User: An arginine, with a second right beside it, stands in a strongly basic helical patch on the phosphohistidine phosphatase SixA from Verrucomicrobiota. That protein is the target, and an 85-residue minibinder is the starting baseline.

Target: MHLYLIRHAHALDGDDDVVRPLSPKGRKQIRAVGKWLRDTGAFEAVEIWHSPLRRAEETAKFLARRLKSKARLTDVGGLRPDDAADSIYKKLHQLRHPVALVGHEPHLSALASLLVAGESVPARFVFKKCSVLRLDRIDGVWAVRWQISPELV

Starting binder: GLSTAELMKYVKEEVKDAPDSAQDFAKELVVSAPKKSADEVFEMAKKDLKALKKDLSDDQLLDLIDIYGMVRGSQDDELQKVVDQ

In silico complex, binder last:
């Protein structure tokens, strides 16, 4: 099983956190990461889960478009910045198809640490905005395949 | 969200390297969205993008569709499908 953990791209400031849109910088980040994923064929997710926050939803939508992905986009509970990693961890245990998650820090670093190391703290992964971490589950073990960020591609 | 002036500045930056006709499309979208119905804006965008797409790279076309989604809040996936036909 392939799992992609994606931190939302750069967003504009605003008084209402829920509806902060992506910035022009965030749009450039998505174009760079999307082009790399498309050109390498590295993105095989059939479903994209995203938090309800606008910046995560927009990251999922714009990235999927840039990839020409047919993946189904779903607003999934448990992906907010301060949600416990255990909620998504349990949902992933039951999955058999490739999925991408678009979320936030500190949740993503806690989730990645829980998957790979068996504990959510200390954080063992650094997620820059619009970075993508690929994990593969092989015989019940989560292994790191690669991590990219916009400045590397 | 963004004021009309902020959104105009945003879209001008997004399309600065595109052909003049694509830049005009993005600016017209910002001007028209508060003045016209959702269906009127969608049909205008569909007509204009079908005419423009032969002069655009794939990435430039996707940029204009993304901008439509940001300005309108919906129907950008539907727009992409009908423009690709």
């Amino acid at each position: 099983m392939h799992l992609y953990l994606i931190r939302h791209a750069h967003a504009l400031d605003g008084d209402d956190d829920v509806v902060r849109p992506l910035s022009p910088k965030g749009r450039k980040q998505i174009r760079a990461v999307g082009k790399w994923l498309r050109d390498t064929g590295a993105f095989e997710a059939v479903e994209i889960w995203h938090s309800p926050l606008r910046r995560a939803e927009e990251t999922a939508k714009f990235l999927a478009r840039r990839l020409k992905s047919k993946a189904r986009l779903t607003d999934v509970g448990g992906l907010r910045p301060d949600d416990a990693a255990d909620s998504i961890y349990k949902k992933l245990h039951q999955l058999r198809h490739p999925v991408a998650l678009v979320g936030h820090e500190p949740h993503l670093s806690a989730l990645a640490s829980l998957l790979v190391a068996g504990e959510s703290v200390p954080a063992r992964f650094v997620f820059k905005k619009c970075s993508v971490l690929r994990l593969d589950r092989i015989d019940g073990v989560w292994a790191v395949r690669w991590q990219i960020s916009p400045e590397l591609v | 969200g963004l004021s009309t002036a902020e959104l105009m500045k945003y879209v001008k930056e997004e399309v600065k390297d595109a052909p003049d006709s694509a830049q005009d499309f993005a600016k017209e979208l910002v001007v028209s969205a508060p003045k016209k119905s959702a269906d009127e804006v969608f049909e205008m965008a569909k007509k204009d993008l079908k005419a423009l797409k032969k002069d655009l790279s794939d990435d430039q076309l996707l940029d204009l569709i993304d901008i439509y989604g940001m300005v309108r809040g919906s129907q950008d996936d539907e727009l992409q499908k009908v423009v690709d036909q």

Advisor: Those are the target's Arg65 and Arg66, which face the binder's fourth and fifth helices. All structures and binding effects here are computed, and none has been checked by experiment.

User: Do the replacements Y10M, F42L and D76E do anything to binding?

Advisor: Yes, they are predicted to weaken it. Binder Met10 lacks tyrosine's hydrogen bond to the target's Leu22 backbone, and Glu76 loses aspartate's salt bridges to target Lys61 and Arg65. Position 42 has no lasting contact either way. The blame can't be divided.

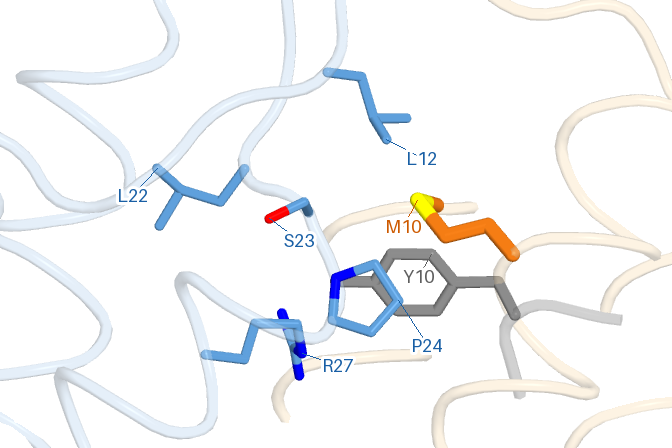
Y10M near target Leu22, Ser23 and Pro24, with the old side chain gray, the new orange and target residues blue. Throughout, dashed lines are the polar contacts of just the one model drawn; some don't hold up in repeat predictions, and the text doesn't count them.

User: With D63M, M70L and Q80L, would the binder hold on more firmly?

Advisor: No, far less firmly in the model. Binder Asp63 pairs with target Arg27, Arg31 and Arg66, whereas uncharged methionine only grazes Arg66. Position 70 moves from target Phe62 to Pro24 and Arg27, and Leu80 cannot keep glutamine's hydrogen bond to Arg65. Lost polar contacts plausibly contribute.

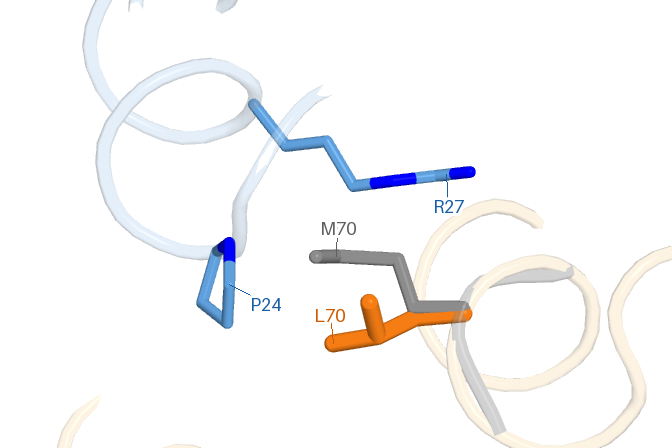
M70L by target Pro24 and Arg27, with the old binder overlaid on the new pose.

User: If we swap in D76I, does the hold change?

Advisor: Yes, it is expected to loosen. Isoleucine rests against target Phe62 and Arg65, but that apparently doesn't repay the lost salt bridges to Lys61 and Arg65.

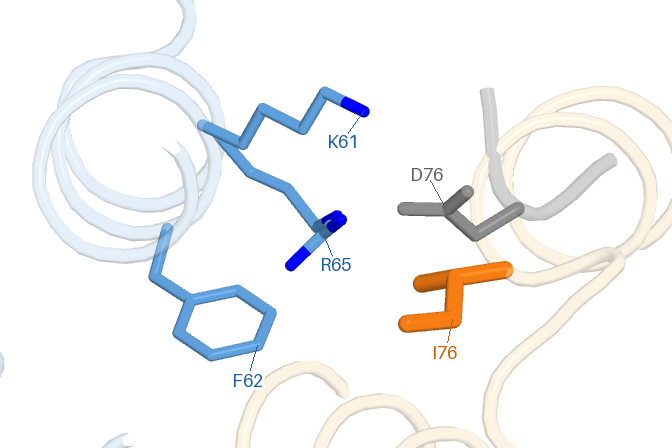
D76I with target Lys61, Phe62 and Arg65.

User: What's the likely effect of D59N?

Advisor: Likely a loss in binding. The binder keeps its backbone hydrogen bond to target Arg66 but gives up salt bridges to Arg38 and Arg66. Asparagine seems to offer nothing in exchange for the charge.

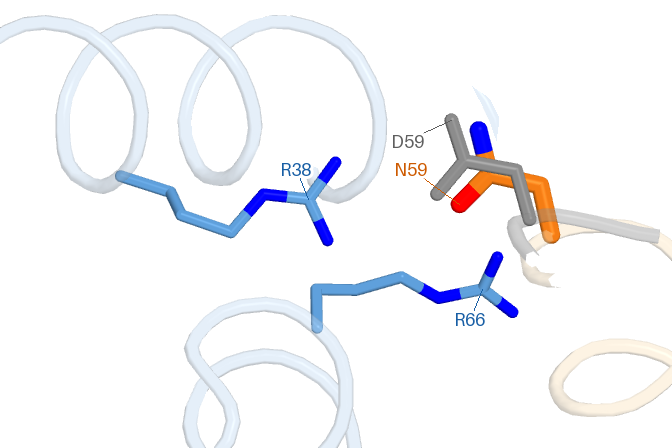
D59N beside target Arg38 and Arg66.

User: Do L2E, Y10F and E13Y affect binding?

Advisor: Yes, predicted binding falls sharply. Binder Glu2 only brushes target Leu12, where leucine nestled. Phe10, without a hydroxyl, keeps target Pro24 but loses the Leu22 hydrogen bond. Position 13 makes scant contact before or after.

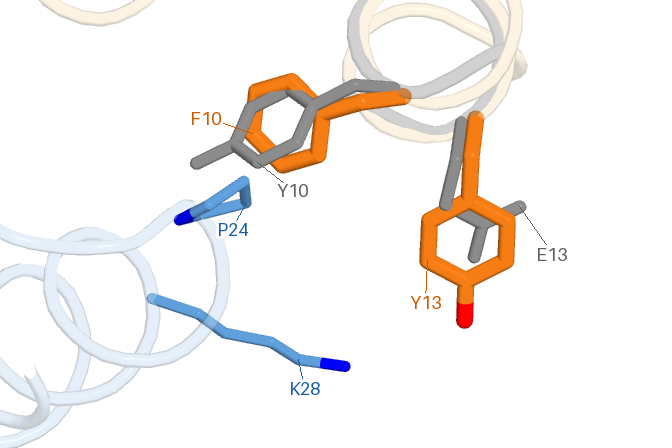
Y10F and E13Y near target Pro24 and Lys28, with the old binder superimposed.

User: Would D76T give a firmer hold?

Advisor: No, a weaker one is predicted. Neutral threonine hardly reaches target Arg65 and forms neither salt bridge, again suggesting that charge matters here.

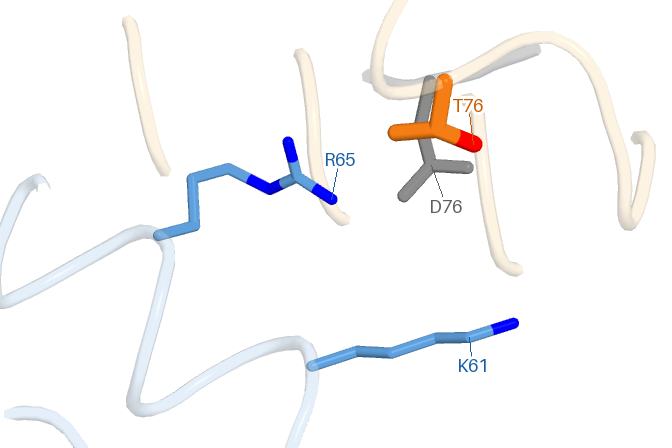
D76T with target Lys61 and Arg65.

User: If we swap in E14M, S74G and Q80M, does the binder hold differently?

Advisor: Yes, it holds better in the model, and this becomes the baseline. Binder position 14 gives up salt bridges to target Arg27 and Arg31, position 80 lets go of Arg65, and position 74 stays out of steady contact, so these contacts don't explain the gain. The binder also resettles, bringing its Tyr10 against target Lys25 and Lys28 and its Asp76 to Arg27 in place of Lys61.

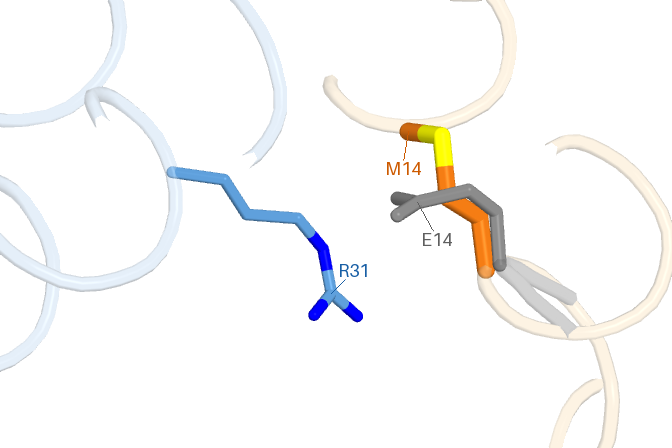
E14M near target Arg31, with the old binder overlaid on the new pose.

User: What's the likely effect of F42S, Q60E and D66S?

Advisor: Likely a large loss. Binder Asp66 bridges target Arg27, Arg65 and Arg66, while serine hydrogen-bonds to target Glu58 in a different docking arrangement. Positions 42 and 60 make no lasting target contact, though they could affect the fold.

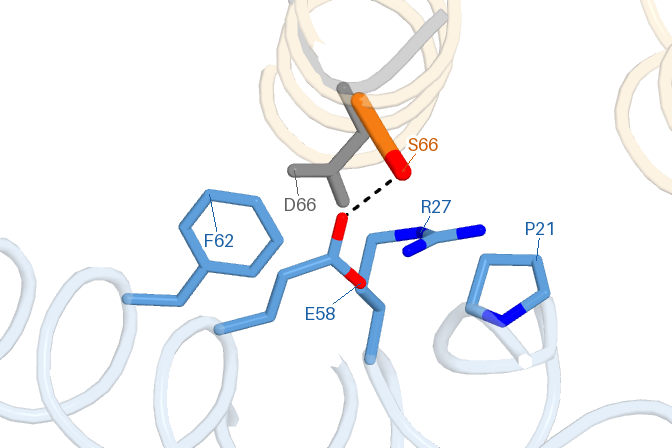
D66S among target Pro21, Arg27, Glu58 and Phe62, with the old binder superimposed.

User: Does D66A alone do anything?

Advisor: Yes, it greatly weakens predicted binding. Alanine touches target Phe62, the arginine bridges vanish and the binder moves. That cluster of positive charge appears to need an acidic partner.

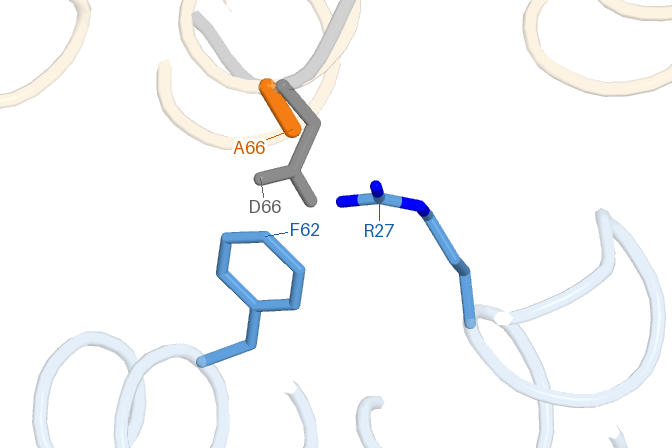
D66A near target Arg27 and Phe62, with the old binder superimposed.

User: With Y10R, E13Y and L62I, would the hold be firmer?

Advisor: No, it is modelled as much weaker. Binder Arg10 keeps target Pro24 but loses Lys25 and Lys28, perhaps through charge repulsion. Tyr13 forfeits glutamate's salt bridge to Lys28, while Ile62, like leucine, lies against target Arg65 and Arg66.

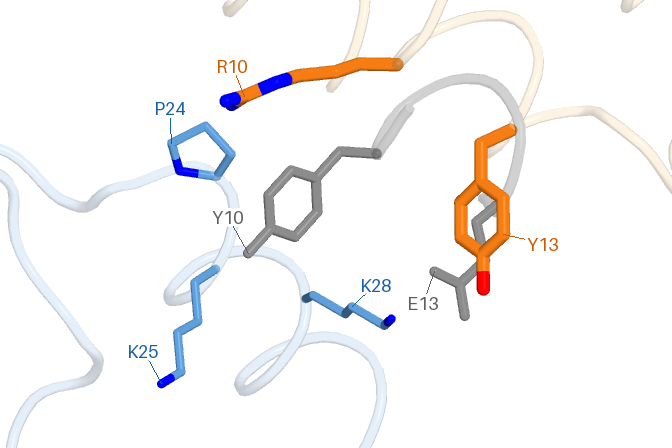
Y10R and E13Y facing target Pro24, Lys25 and Lys28.

User: If we swap D76I into this baseline, does the hold change?

Advisor: Yes, the predicted hold drops steeply. The salt bridges to target Arg27 and Arg65 disappear, isoleucine only skims Arg65, and the binder repositions.

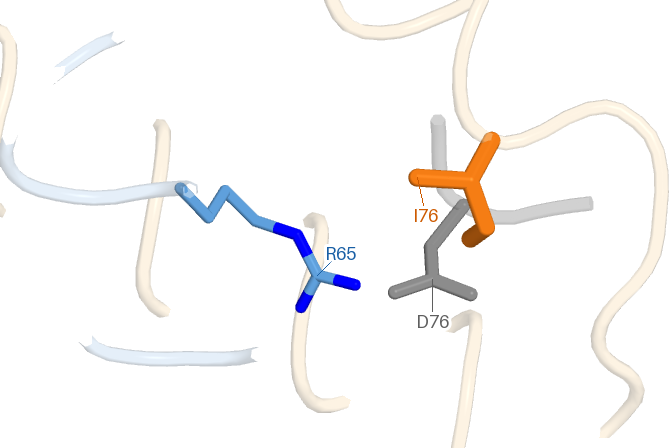
D76I by target Arg65, with the old binder overlaid on the new pose.

User: What's the likely effect of M70V?

Advisor: Likely a gain, and it joins the baseline. Methionine touches target Pro24 and Arg27, valine only Pro24. Binder Met14 gains contact with target Lys28 as Tyr10 leaves Lys25. The compact side chain may simply fit better against the proline ring.

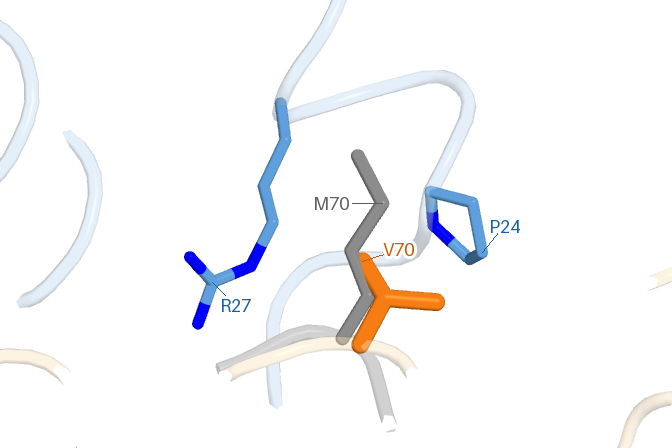
M70V beside target Pro24 and Arg27.

User: Do D58Q, V70N and D76T change binding?

Advisor: Yes, they weaken it greatly in the prediction, which finds no reliable placement for the binder. They remove the acids that pair with target Lys68, Arg27 and Arg65 and make the partner of Pro24 polar, but the new contacts are unknown.

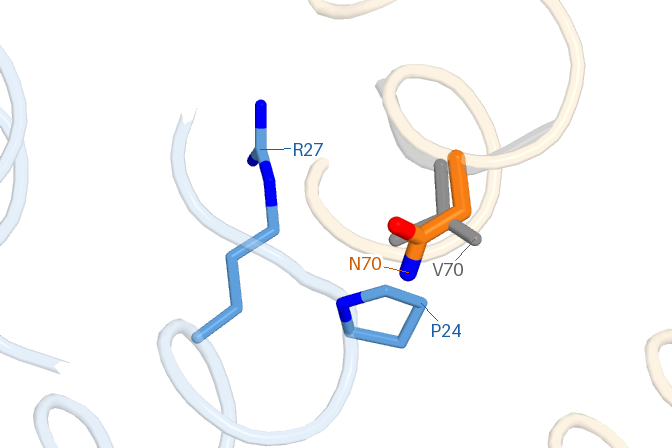
V70N near target Pro24 and Arg27, with the variant laid over the earlier pose.

User: Would D59W make the binder hold more firmly?

Advisor: Yes, more firmly in the model, so it enters the baseline. Aspartate's salt bridges to target Lys35, Arg38 and Arg66 give way to tryptophan lying against all three and Arg31. Unlike asparagine, its broad ring can cover their long side chains, perhaps with cation–pi attraction, which may outweigh the lost charge.

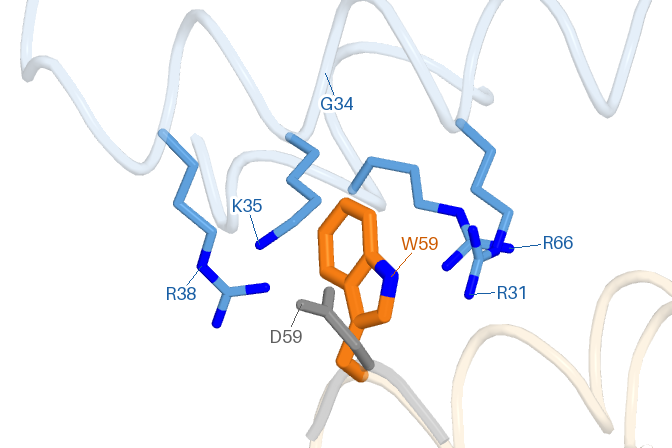
D59W among target Arg31, Gly34, Lys35, Arg38 and Arg66.

User: If we swap in Y10M, L62D and M80D, does the hold differ?

Advisor: Yes, the predicted loss is large, and the binder's position becomes uncertain. In the baseline, its Tyr10 covers target Pro24 and Lys28, Leu62 leans on Arg65 and Arg66, and Met80 now touches Arg65. Added acids may be poor substitutes for nonpolar contact, even beside arginines.

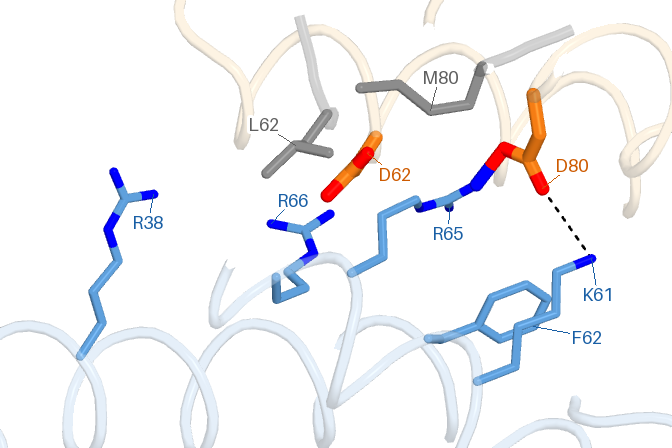
L62D and M80D with target Arg38, Lys61, Phe62, Arg65 and Arg66.

User: What's the likely effect of D58N, D66E and D77N?

Advisor: Likely a large loss. Binder Asn58 loses the salt bridge to target Lys68, and Asn77 trades bridges to Lys61 and Arg65 for a hydrogen bond to Arg65. The longer Glu66 keeps Arg27 and Arg66 and touches Phe62, but misses Arg65. Any of these could contribute.

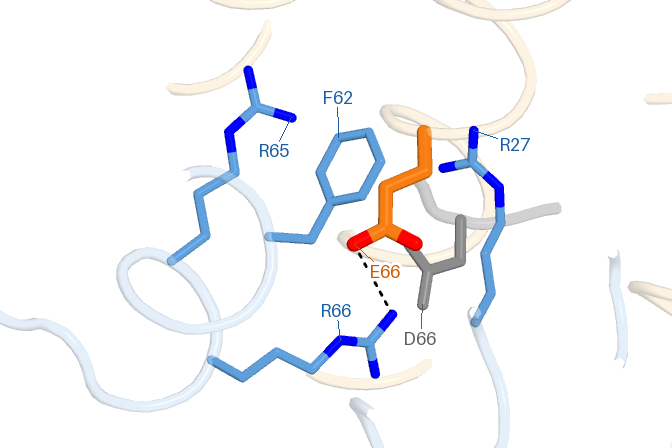
D66E with target Arg27, Phe62, Arg65 and Arg66.

User: Does D66A do anything on this baseline?

Advisor: Yes, predicted binding again suffers badly. Alanine merely brushes target Arg27 and Arg66, and the baseline's gains evidently can't cover for the missing salt bridges.

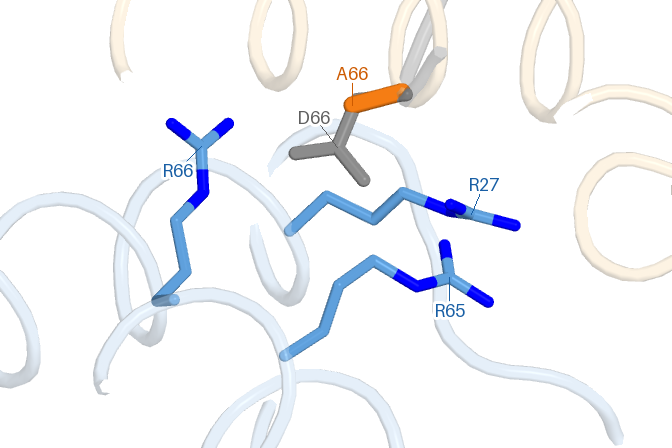
D66A facing target Arg27, Arg65 and Arg66.

User: With D58N, D63E and D66W, would the hold be firmer?

Advisor: No, far weaker by prediction, with no dependable docking. The original aspartates pair with target Lys68 (binder position 58), Arg31 and Arg66 (63), and Arg27, Arg65 and Arg66 (66). Two charges are gone and tryptophan may crowd the site, though this round isolates neither cause.

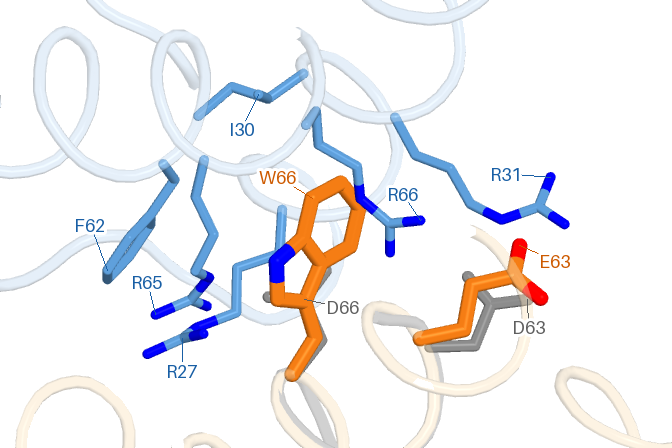
D66W and D63E near target Arg27, Arg31, Arg65 and Arg66, with the variant laid over the earlier pose.

User: Which design comes out best overall?

Advisor: The one carrying E14M, D59W, M70V, S74G and Q80M. It has a confidently modelled interface and is predicted to bind far better than the start.

Final binder: GLSTAELMKYVKEMVKDAPDSAQDFAKELVVSAPKKSADEVFEMAKKDLKALKKDLSDWQLLDLIDIYGVVRGGQDDELMKVVDQ

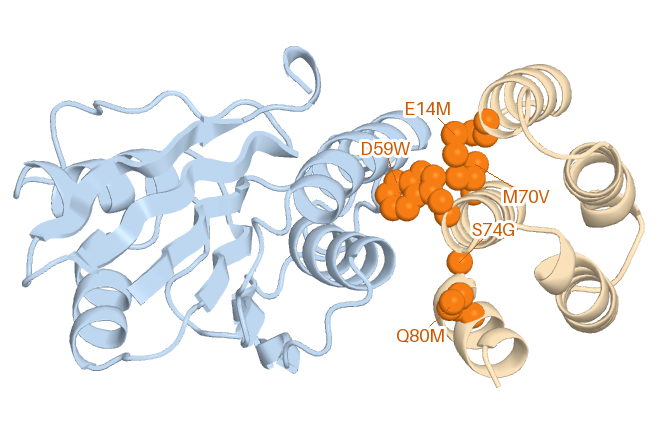
The final complex, with the target pale blue, the binder pale orange and side chains that differ from the start as orange spheres.

User: What does this target want from a binder?

Advisor: The predictions favor acids facing its arginine cluster, flanked by nonpolar side chains. Single replacements best support the binder's Asp66, which meets target Arg27, Arg65 and Arg66, and Asp76, which meets Arg27 and Arg65. They also favor a broad tryptophan at binder position 59, across target Arg31, Lys35, Arg38 and Arg66, and a compact valine at 70, against Pro24.

The binder's Asp58, Asp63 and Asp77 add salt bridges, and its Tyr10, Met14, Leu62 and Met80 add packing, but these change only in groups, so their individual worth is less certain. The models argue against neutralizing binder positions 66 or 76, against dropping the charge at 59 without adding contact surface, and, more tentatively, against putting charges in place of Tyr10 or Leu62.